Student: A cysteine lies on a strand at this site, followed by a leucine and a phenylalanine. The target is the putative cytosolic iron-sulfur protein assembly protein CIAO1-like protein from Smittium culicis, possibly just one domain.

Target: MCKLTEIQVLTGHEGQVWKVRWNPAGDRLLSCSGDKSIRLWAPLNPSILKQIHSPPSRKDSGWTCLFNLDNAHKRAVRHVCFEPTSGQVFASASFDGTCAIWDQNYSKGS

Starting nanobody: DVQLVESGGGLVQPGGSLRLSCAASESIPRYEAMAWYRQGPGEQRELVAVIPIDEPNIYADSVKGRFTISRDNAKNMVYLLMSNLRPEDTAVYYCNRVYATPWGQGTQVTVSS

Predicted complex (target, then binder):
Amino acid sequence: MCKLTEIQVLTGHEGQVWKVRWNPAGDRLLSCSGDKSIRLWAPLNPSILKQIHSPPSRKDSGWTCLFNLDNAHKRAVRHVCFEPTSGQVFASASFDGTCAIWDQNYSKGS
Amino acid sequence: DVQLVESGGGLVQPGGSLRLSCAASESIPRYEAMAWYRQGPGEQRELVAVIPIDEPNIYADSVKGRFTISRDNAKNMVYLLMSNLRPEDTAVYYCNRVYATPWGQGTQVTVSS
């Protein structure tokens, strides 16, 4: 095994993080938690954000929470997954006995 | 089918101020990082400001200290307060979720001496 380096710790969930999933393109990360929420994470990098700088408290952060669905389910969210082709939609599963399908309304050209 | 509508642009002299507004048809601003972008004449669209979920706001160097992004989740509104405007701030300004499409019509800001 090659050398492992921790790049970033993603904070914000207020309970156990049960699952993380990459989108098909590998530029988004989905997480779900016992806090009943679903978060989407993405890098804010210079090639997309030509002239933006982080505030001092975030100067070395590459990954940012793009959304937090803190009312996605009535109980813990145990699983999430992206639709495997485009990643335009994702599904969630919860101890509340439901599955939900979520549309991010991103560009269809990906 | 969420719609984002930009408004508040206009003609202003250098050193002036404007507040741009972005009205959302749903409570998207409560749950998602929101951003203002701009596209100057003959230029590519560039990111100007981001208001994340749980993190400090992020600004392009060219506007830092002059522009302030904010939101009012109760009204489903996002704002860009622009002060000390310069001719190079002339552009069509758009609001959107970070990395999202499609784009609205935007609102024109023209700063001329």

How should I read the results?

Tutor: Every structure and binding effect here is computed, not measured. Each step alters the template, the best design so far. Numbering runs sequentially along each chain, not by an antibody scheme.

Student: The first change is A33V in CDR1. Ala33 packs against the target's Leu66, and their backbones hydrogen-bond.

Tutor: Predicted affinity decreases, and the variant has no reliable pose. Valine's extra methyl groups may sit poorly beside this backbone pairing.

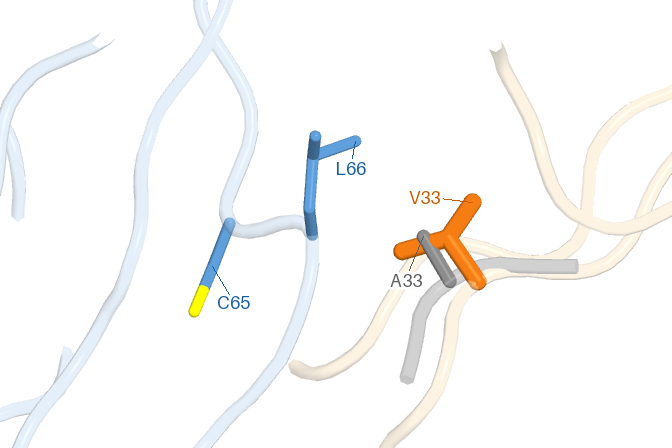
A33V beside target Cys65 and Leu66, with the old side chain gray, the new one orange and target residues blue. In every panel, a dashed line is a polar contact in that particular model; the text follows the consensus of the predictions, so the two can differ.

Student: What about R97N in CDR3? Arg97 hydrogen-bonds to the backbone of target Gln104 and rests against Tyr106.

Tutor: Predicted affinity decreases sharply, with no dependable pose. Asparagine probably lacks the reach to do both jobs.

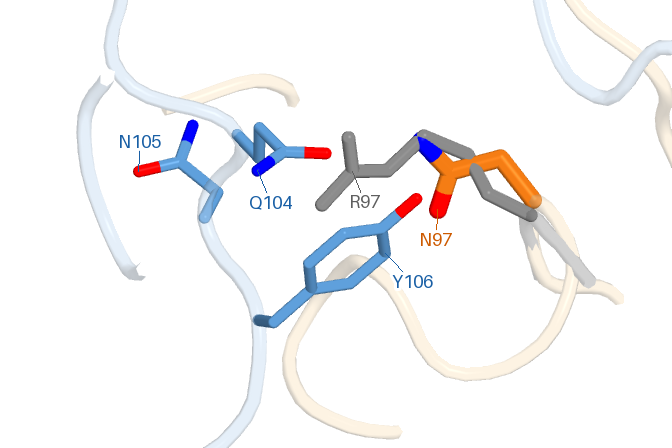
R97N overlaid on the earlier pose, with target Gln104, Asn105 and Tyr106.

Student: And I53N in CDR2, where isoleucine contacts the target's Cys65 and Phe67?

Tutor: There is a large decrease in predicted affinity, and placement becomes uncertain. A polar amide likely suits this nonpolar patch poorly.

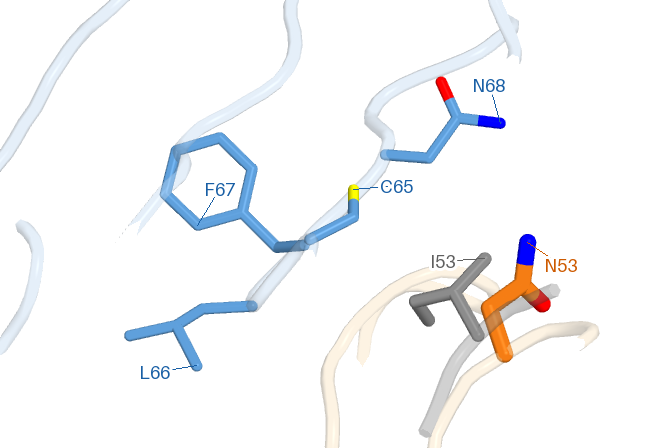
I53N overlaid on the earlier pose, with target Cys65 and Phe67.

Student: Next is Y99L in CDR3. Tyr99 touches target Arg28, Leu44, Ile48 and Leu66, and hydrogen-bonds to Pro43's backbone.

Tutor: Predicted affinity decreases, and no convincing pose emerges. Leucine has no polar tip to offer that backbone, which may be the cost.

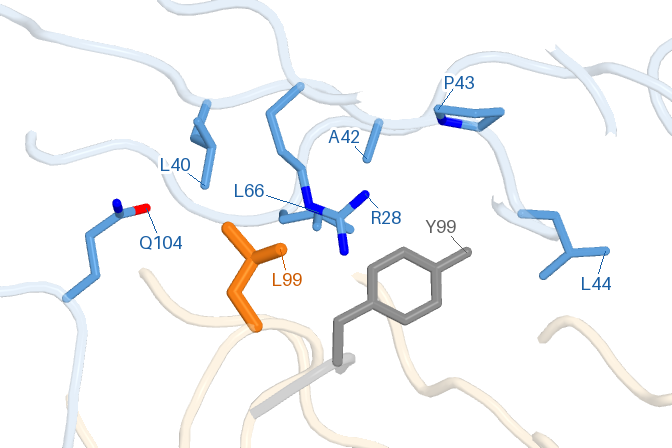
Y99L near target Arg28, Pro43, Leu44 and Leu66.

Student: What does E32F do in CDR1? Glu32 lies against the target's Phe67.

Tutor: It increases predicted affinity and enters the template. Phe32 contacts the same ring, presumably a better partner for an aromatic side chain than for a charged one.

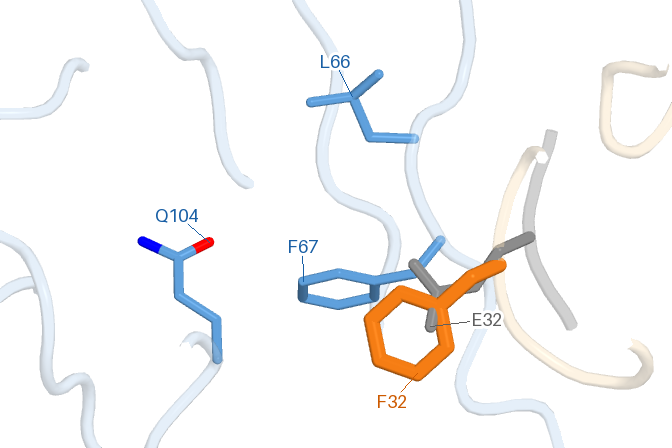
E32F beside target Phe67.

Student: Now Y31F. Tyr31 pairs backbones with target Asn68, touches Leu69 and Asn71, and hydrogen-bonds to Asn71.

Tutor: Predicted affinity holds about steady, so the template stays. Only the Asn71 hydrogen bond disappears, suggesting the hydroxyl contributes little.

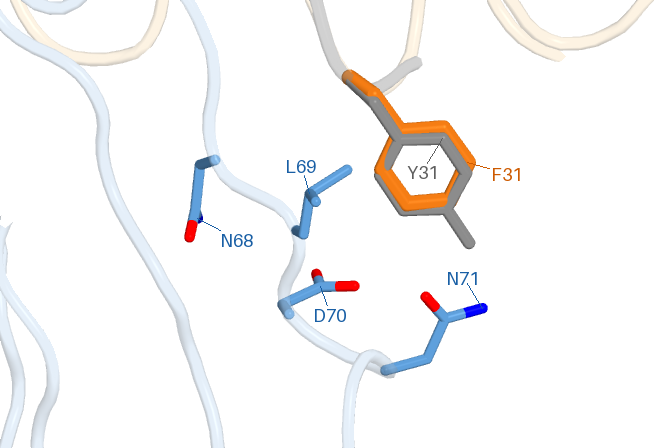
Y31F with target Asn68, Leu69 and Asn71.

Student: How about Y31N+P52K+V98A? Tyr31 has those same contacts, Pro52 grazes target Thr64, and Val98 leans on Leu66.

Tutor: Together they decrease predicted affinity. The pose moves. Asn31 bonds to the target's Asn68 backbone but loses Leu69 and Asn71, Lys52 still grazes Thr64, and Ala98 hardly reaches Leu66. Reduced packing is a plausible cause, though no change is isolated.

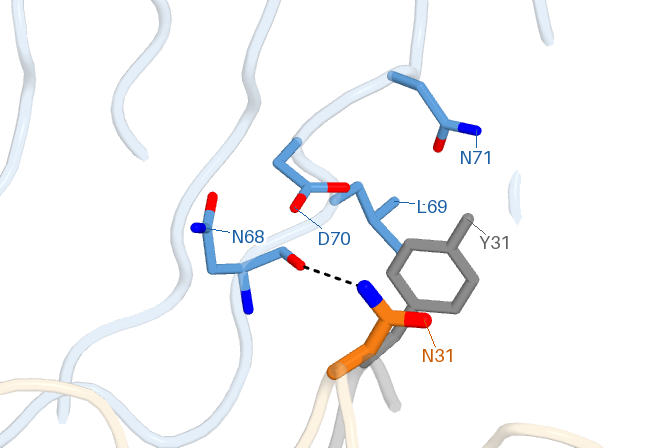
Y31N with target Asn68, Leu69 and Asn71.

Student: And F32G+I53S+A100S? Phe32 and Ile53 both contact target Phe67, Ile53 also meets Cys65, and Ala100 has no stable partner.

Tutor: Predicted affinity decreases greatly, leaving no trustworthy pose. Stripping two nonpolar side chains from Phe67 could explain it, but the three effects cannot be separated.

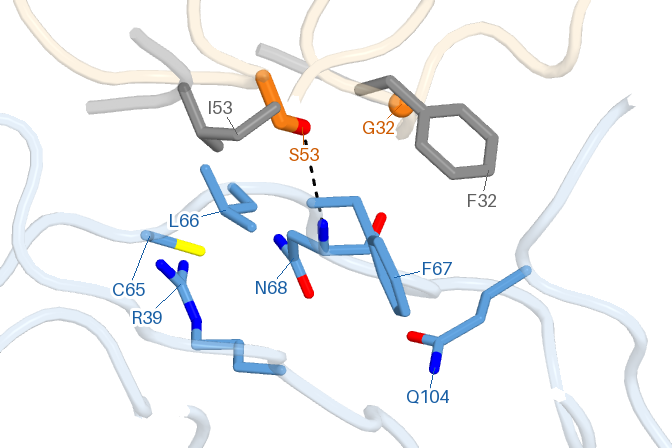
I53S and F32G near target Cys65 and Phe67.

Student: Then comes R30F+A33V+P102K. Arg30 forms a salt bridge with target Asp70, Ala33 pairs with Leu66, and Pro102 makes no lasting contact.

Tutor: The result is a decrease in predicted affinity. In a shifted pose, Phe30 has no steady partner, Val33 keeps target Leu66, and Lys102 meets Lys108. The binder's Ile28 gains target Tyr106, while Val98 loses Leu66. The missing salt bridge may matter, but A33V was already unfavorable alone.

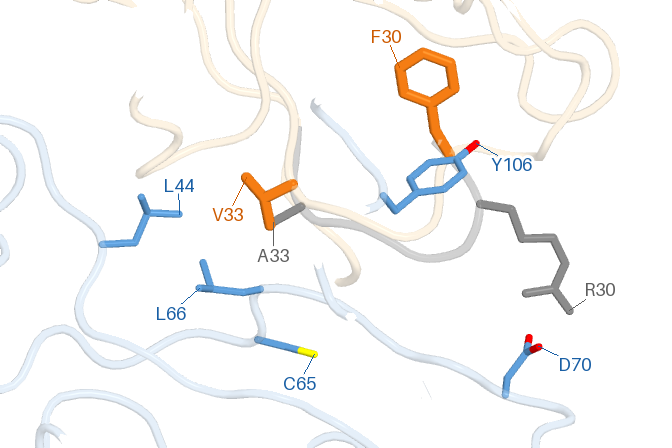
A33V and R30F with target Leu66 and Asp70.

Student: What of Y99K? Here Tyr99 touches target Pro43, Leu44 and Leu66, and bonds to the Pro43 and Asn45 backbones.

Tutor: Predicted affinity is essentially unchanged, so tyrosine stays. The pose shifts, and lysine packs against target Ala42 and Leu66 while keeping the Pro43 bond, despite Arg28's like charge nearby. A long side chain with a hydrogen-bond donor may be what leucine failed to supply.

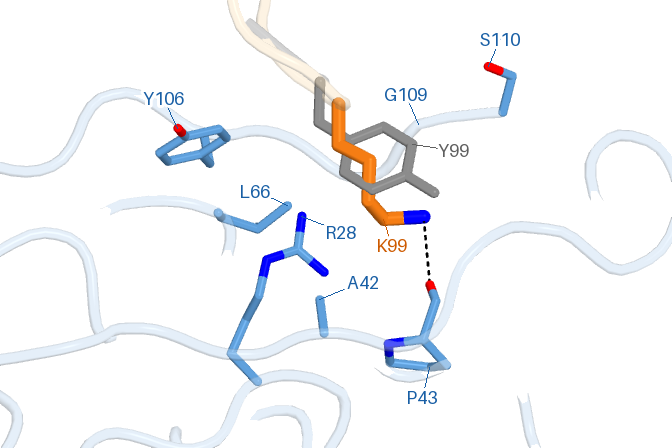
Y99K with target Arg28, Ala42, Pro43 and Leu66.

Student: And F32W, replacing the ring that rests on target Phe67?

Tutor: It leaves predicted affinity about level. Tryptophan keeps Phe67 and also reaches target Gln104, but the extra surface apparently adds little. Phenylalanine remains.

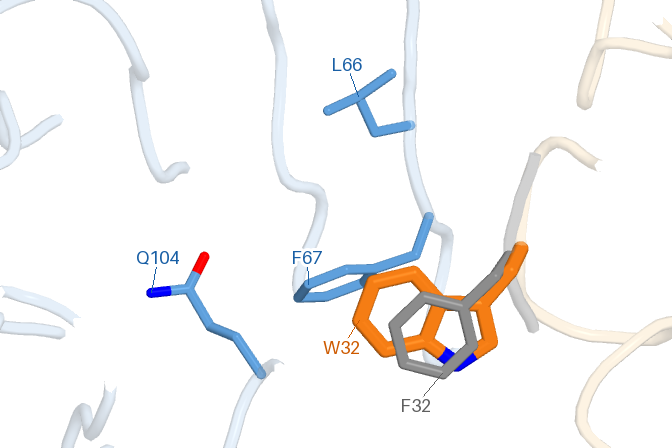
F32W with target Phe67 and Gln104.

Student: What happens with A33T? Ala33 still packs and pairs with target Leu66.

Tutor: Predicted affinity increases, and this becomes the template. The pose adjusts, with Thr33 keeping both interactions and adding a hydrogen bond to the target's Cys65 backbone. Threonine is shaped much like valine, so its hydroxyl probably makes the difference.

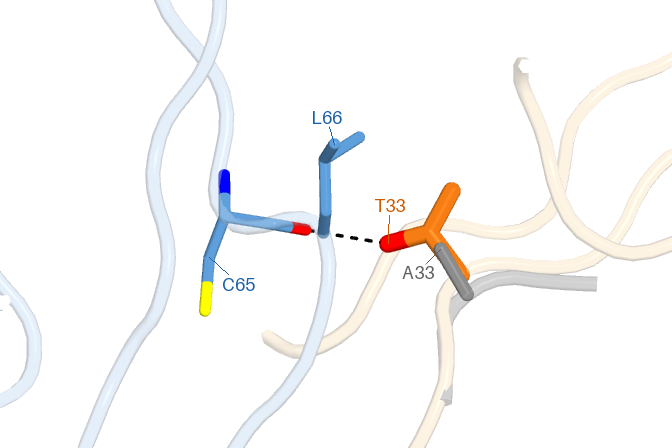
A33T with target Cys65 and Leu66.

Student: Consider Y99P. Tyr99 now contacts target Arg28, Ala42, Pro43, Leu44 and Leu66, with bonds to the Pro43 and Asn45 backbones.

Tutor: A steep decrease in predicted affinity follows. The binder repositions, and proline touches only target Arg28 and Leu66. It is short, donates no hydrogen bond and constrains the loop, all possible costs.

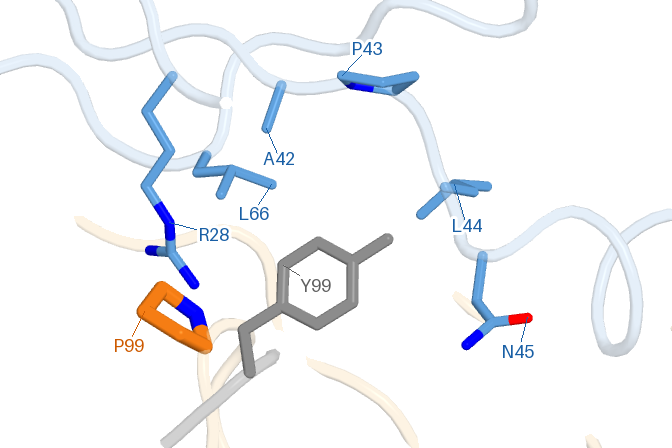
Y99P with target Arg28, Pro43, Asn45 and Leu66.

Student: What about Y31F on this template? Tyr31 pairs with target Asn68, touches Leu69 and bonds to Asn71.

Tutor: Predicted affinity barely moves, and the change is not kept. Phe31 retains the pairing and touches target Leu69 and Asn71, while the binder's Arg97 gains a bond to the target's Asn105 backbone. Again the hydroxyl looks dispensable.

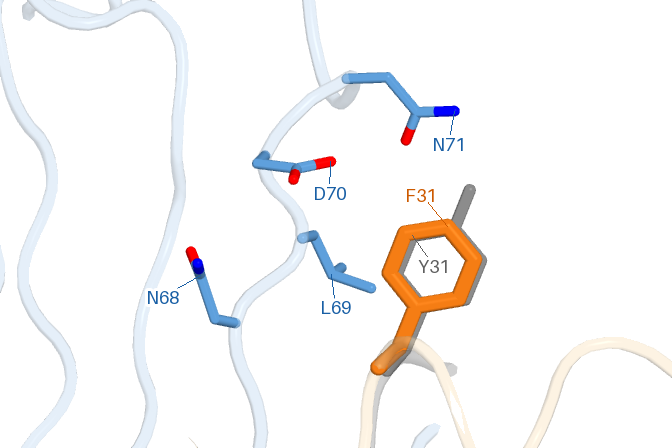
Y31F with target Asn68, Leu69 and Asn71.

Student: And I58L in CDR2, where Ile58 lies against target Ile52?

Tutor: There is no real change in predicted affinity. Leucine makes the same contact, so either shape seems acceptable. The template stands.

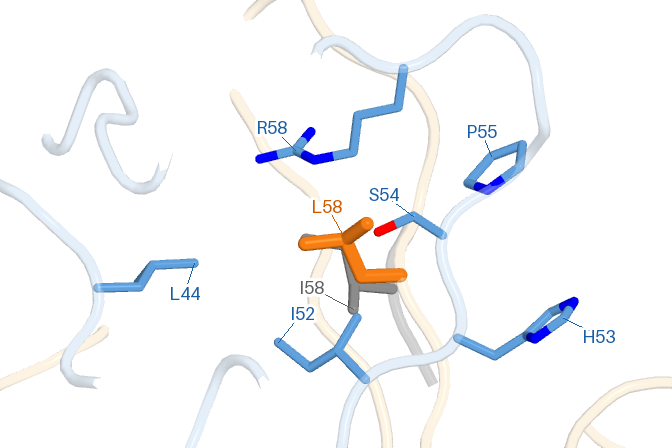
I58L beside target Ile52.

Student: What does E26A do? Glu26, in CDR1, has no consistent target contact.

Tutor: Predicted affinity stays much the same, and Glu26 remains. Alanine only brushes target Ser110, so the position appears peripheral.

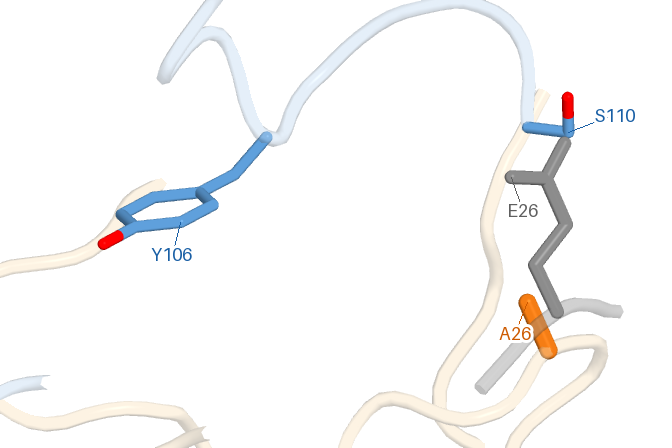
E26A near target Tyr106 and Ser110.

Student: Next, I28V+Y31L+V98L. Ile28 lacks a steady partner, Tyr31 engages target Asn68, Leu69 and Asn71, and Val98 touches Leu66.

Tutor: This set increases predicted affinity, and all three carry forward. Val28 stays unengaged, Leu31 keeps target Asn68 and Leu69, and Leu98 keeps Leu66. Elsewhere, the binder's Phe32 gains target Tyr106, Tyr99 gains Ile48, and Arg97 bonds to Asn105's backbone. The loops may settle more snugly, though no single change can take credit.

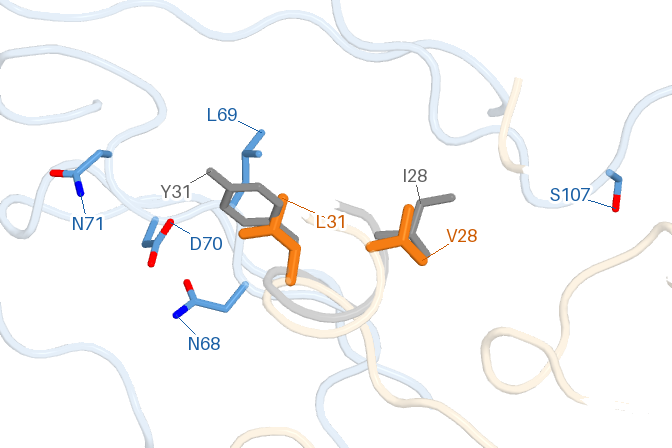
Y31L and I28V with target Asn68, Leu69 and Asn71.

Student: And L31F+F32P+I53V? Leu31 meets target Asn68 and Leu69, Phe32 touches Phe67 and Tyr106, and Ile53 contacts Cys65.

Tutor: Predicted affinity decreases substantially. Phe31 loses steady contact, Pro32 only skims target Leu66 and Phe67, and Val53 touches Cys65 and Phe67. The binder's Asp61 gains a bond to target His53, while Arg97 loses Asn105. Phe31 was tolerated before, so proline distorting CDR1 is a reasonable but unproven suspect.

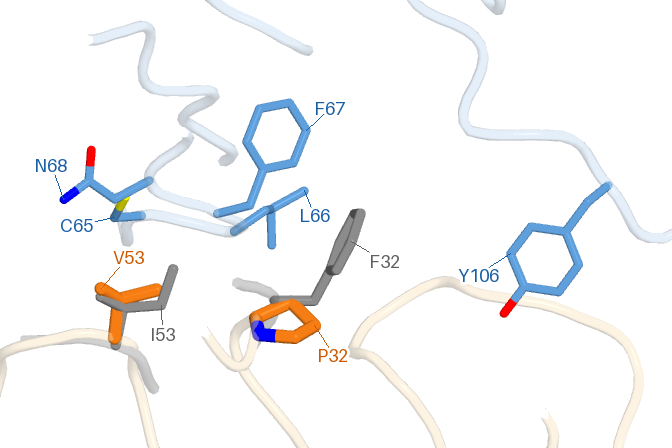
I53V and F32P with target Cys65, Leu66, Phe67 and Tyr106.

Student: Which design is best overall?

Tutor: The one carrying I28V+Y31L+E32F+A33T+V98L. Its predicted affinity is far above the starting design's, and its interface is modelled confidently.

Final sequence: DVQLVESGGGLVQPGGSLRLSCAASESVPRLFTMAWYRQGPGEQRELVAVIPIDEPNIYADSVKGRFTISRDNAKNMVYLLMSNLRPEDTAVYYCNRLYATPWGQGTQVTVSS

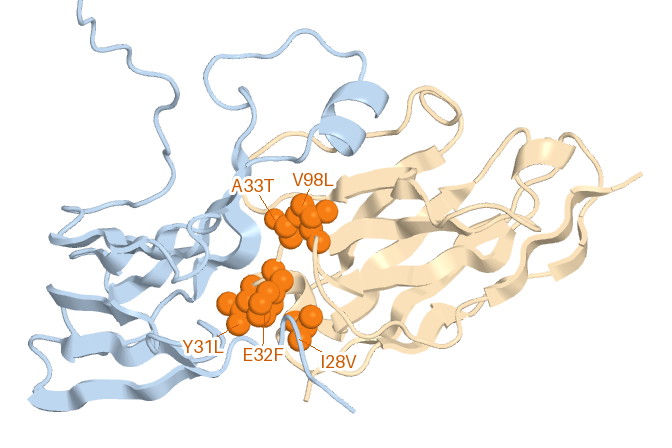
The final complex, with the target pale blue, the binder pale orange and side chains that differ from the start as orange spheres.

Student: So what does this target want from a binder?

Tutor: The predictions favor backbone pairing with its Leu66 and Asn68, through binder positions 33 and 31, surrounded by nonpolar packing. They favor threonine at 33 to bond with target Cys65, an aromatic ring at 32 against Phe67, and isoleucine at 53 beside Cys65. Leucines at binder positions 31 and 98 fit target Leu69 and Leu66, though their support comes from a combined step.

In CDR3, they favor Arg97 reaching the target's Gln104 to Tyr106, and a long donor at 99, tyrosine or lysine, reaching Pro43's backbone. The binder's Arg30 and Asp54 keep salt bridges to target Asp70 and Arg39, neither tested alone.

They disfavor valine at binder position 33, asparagine at 53 or 97, and leucine or proline at 99. Glycine or proline at 32 also looks risky, although both appear only alongside other changes.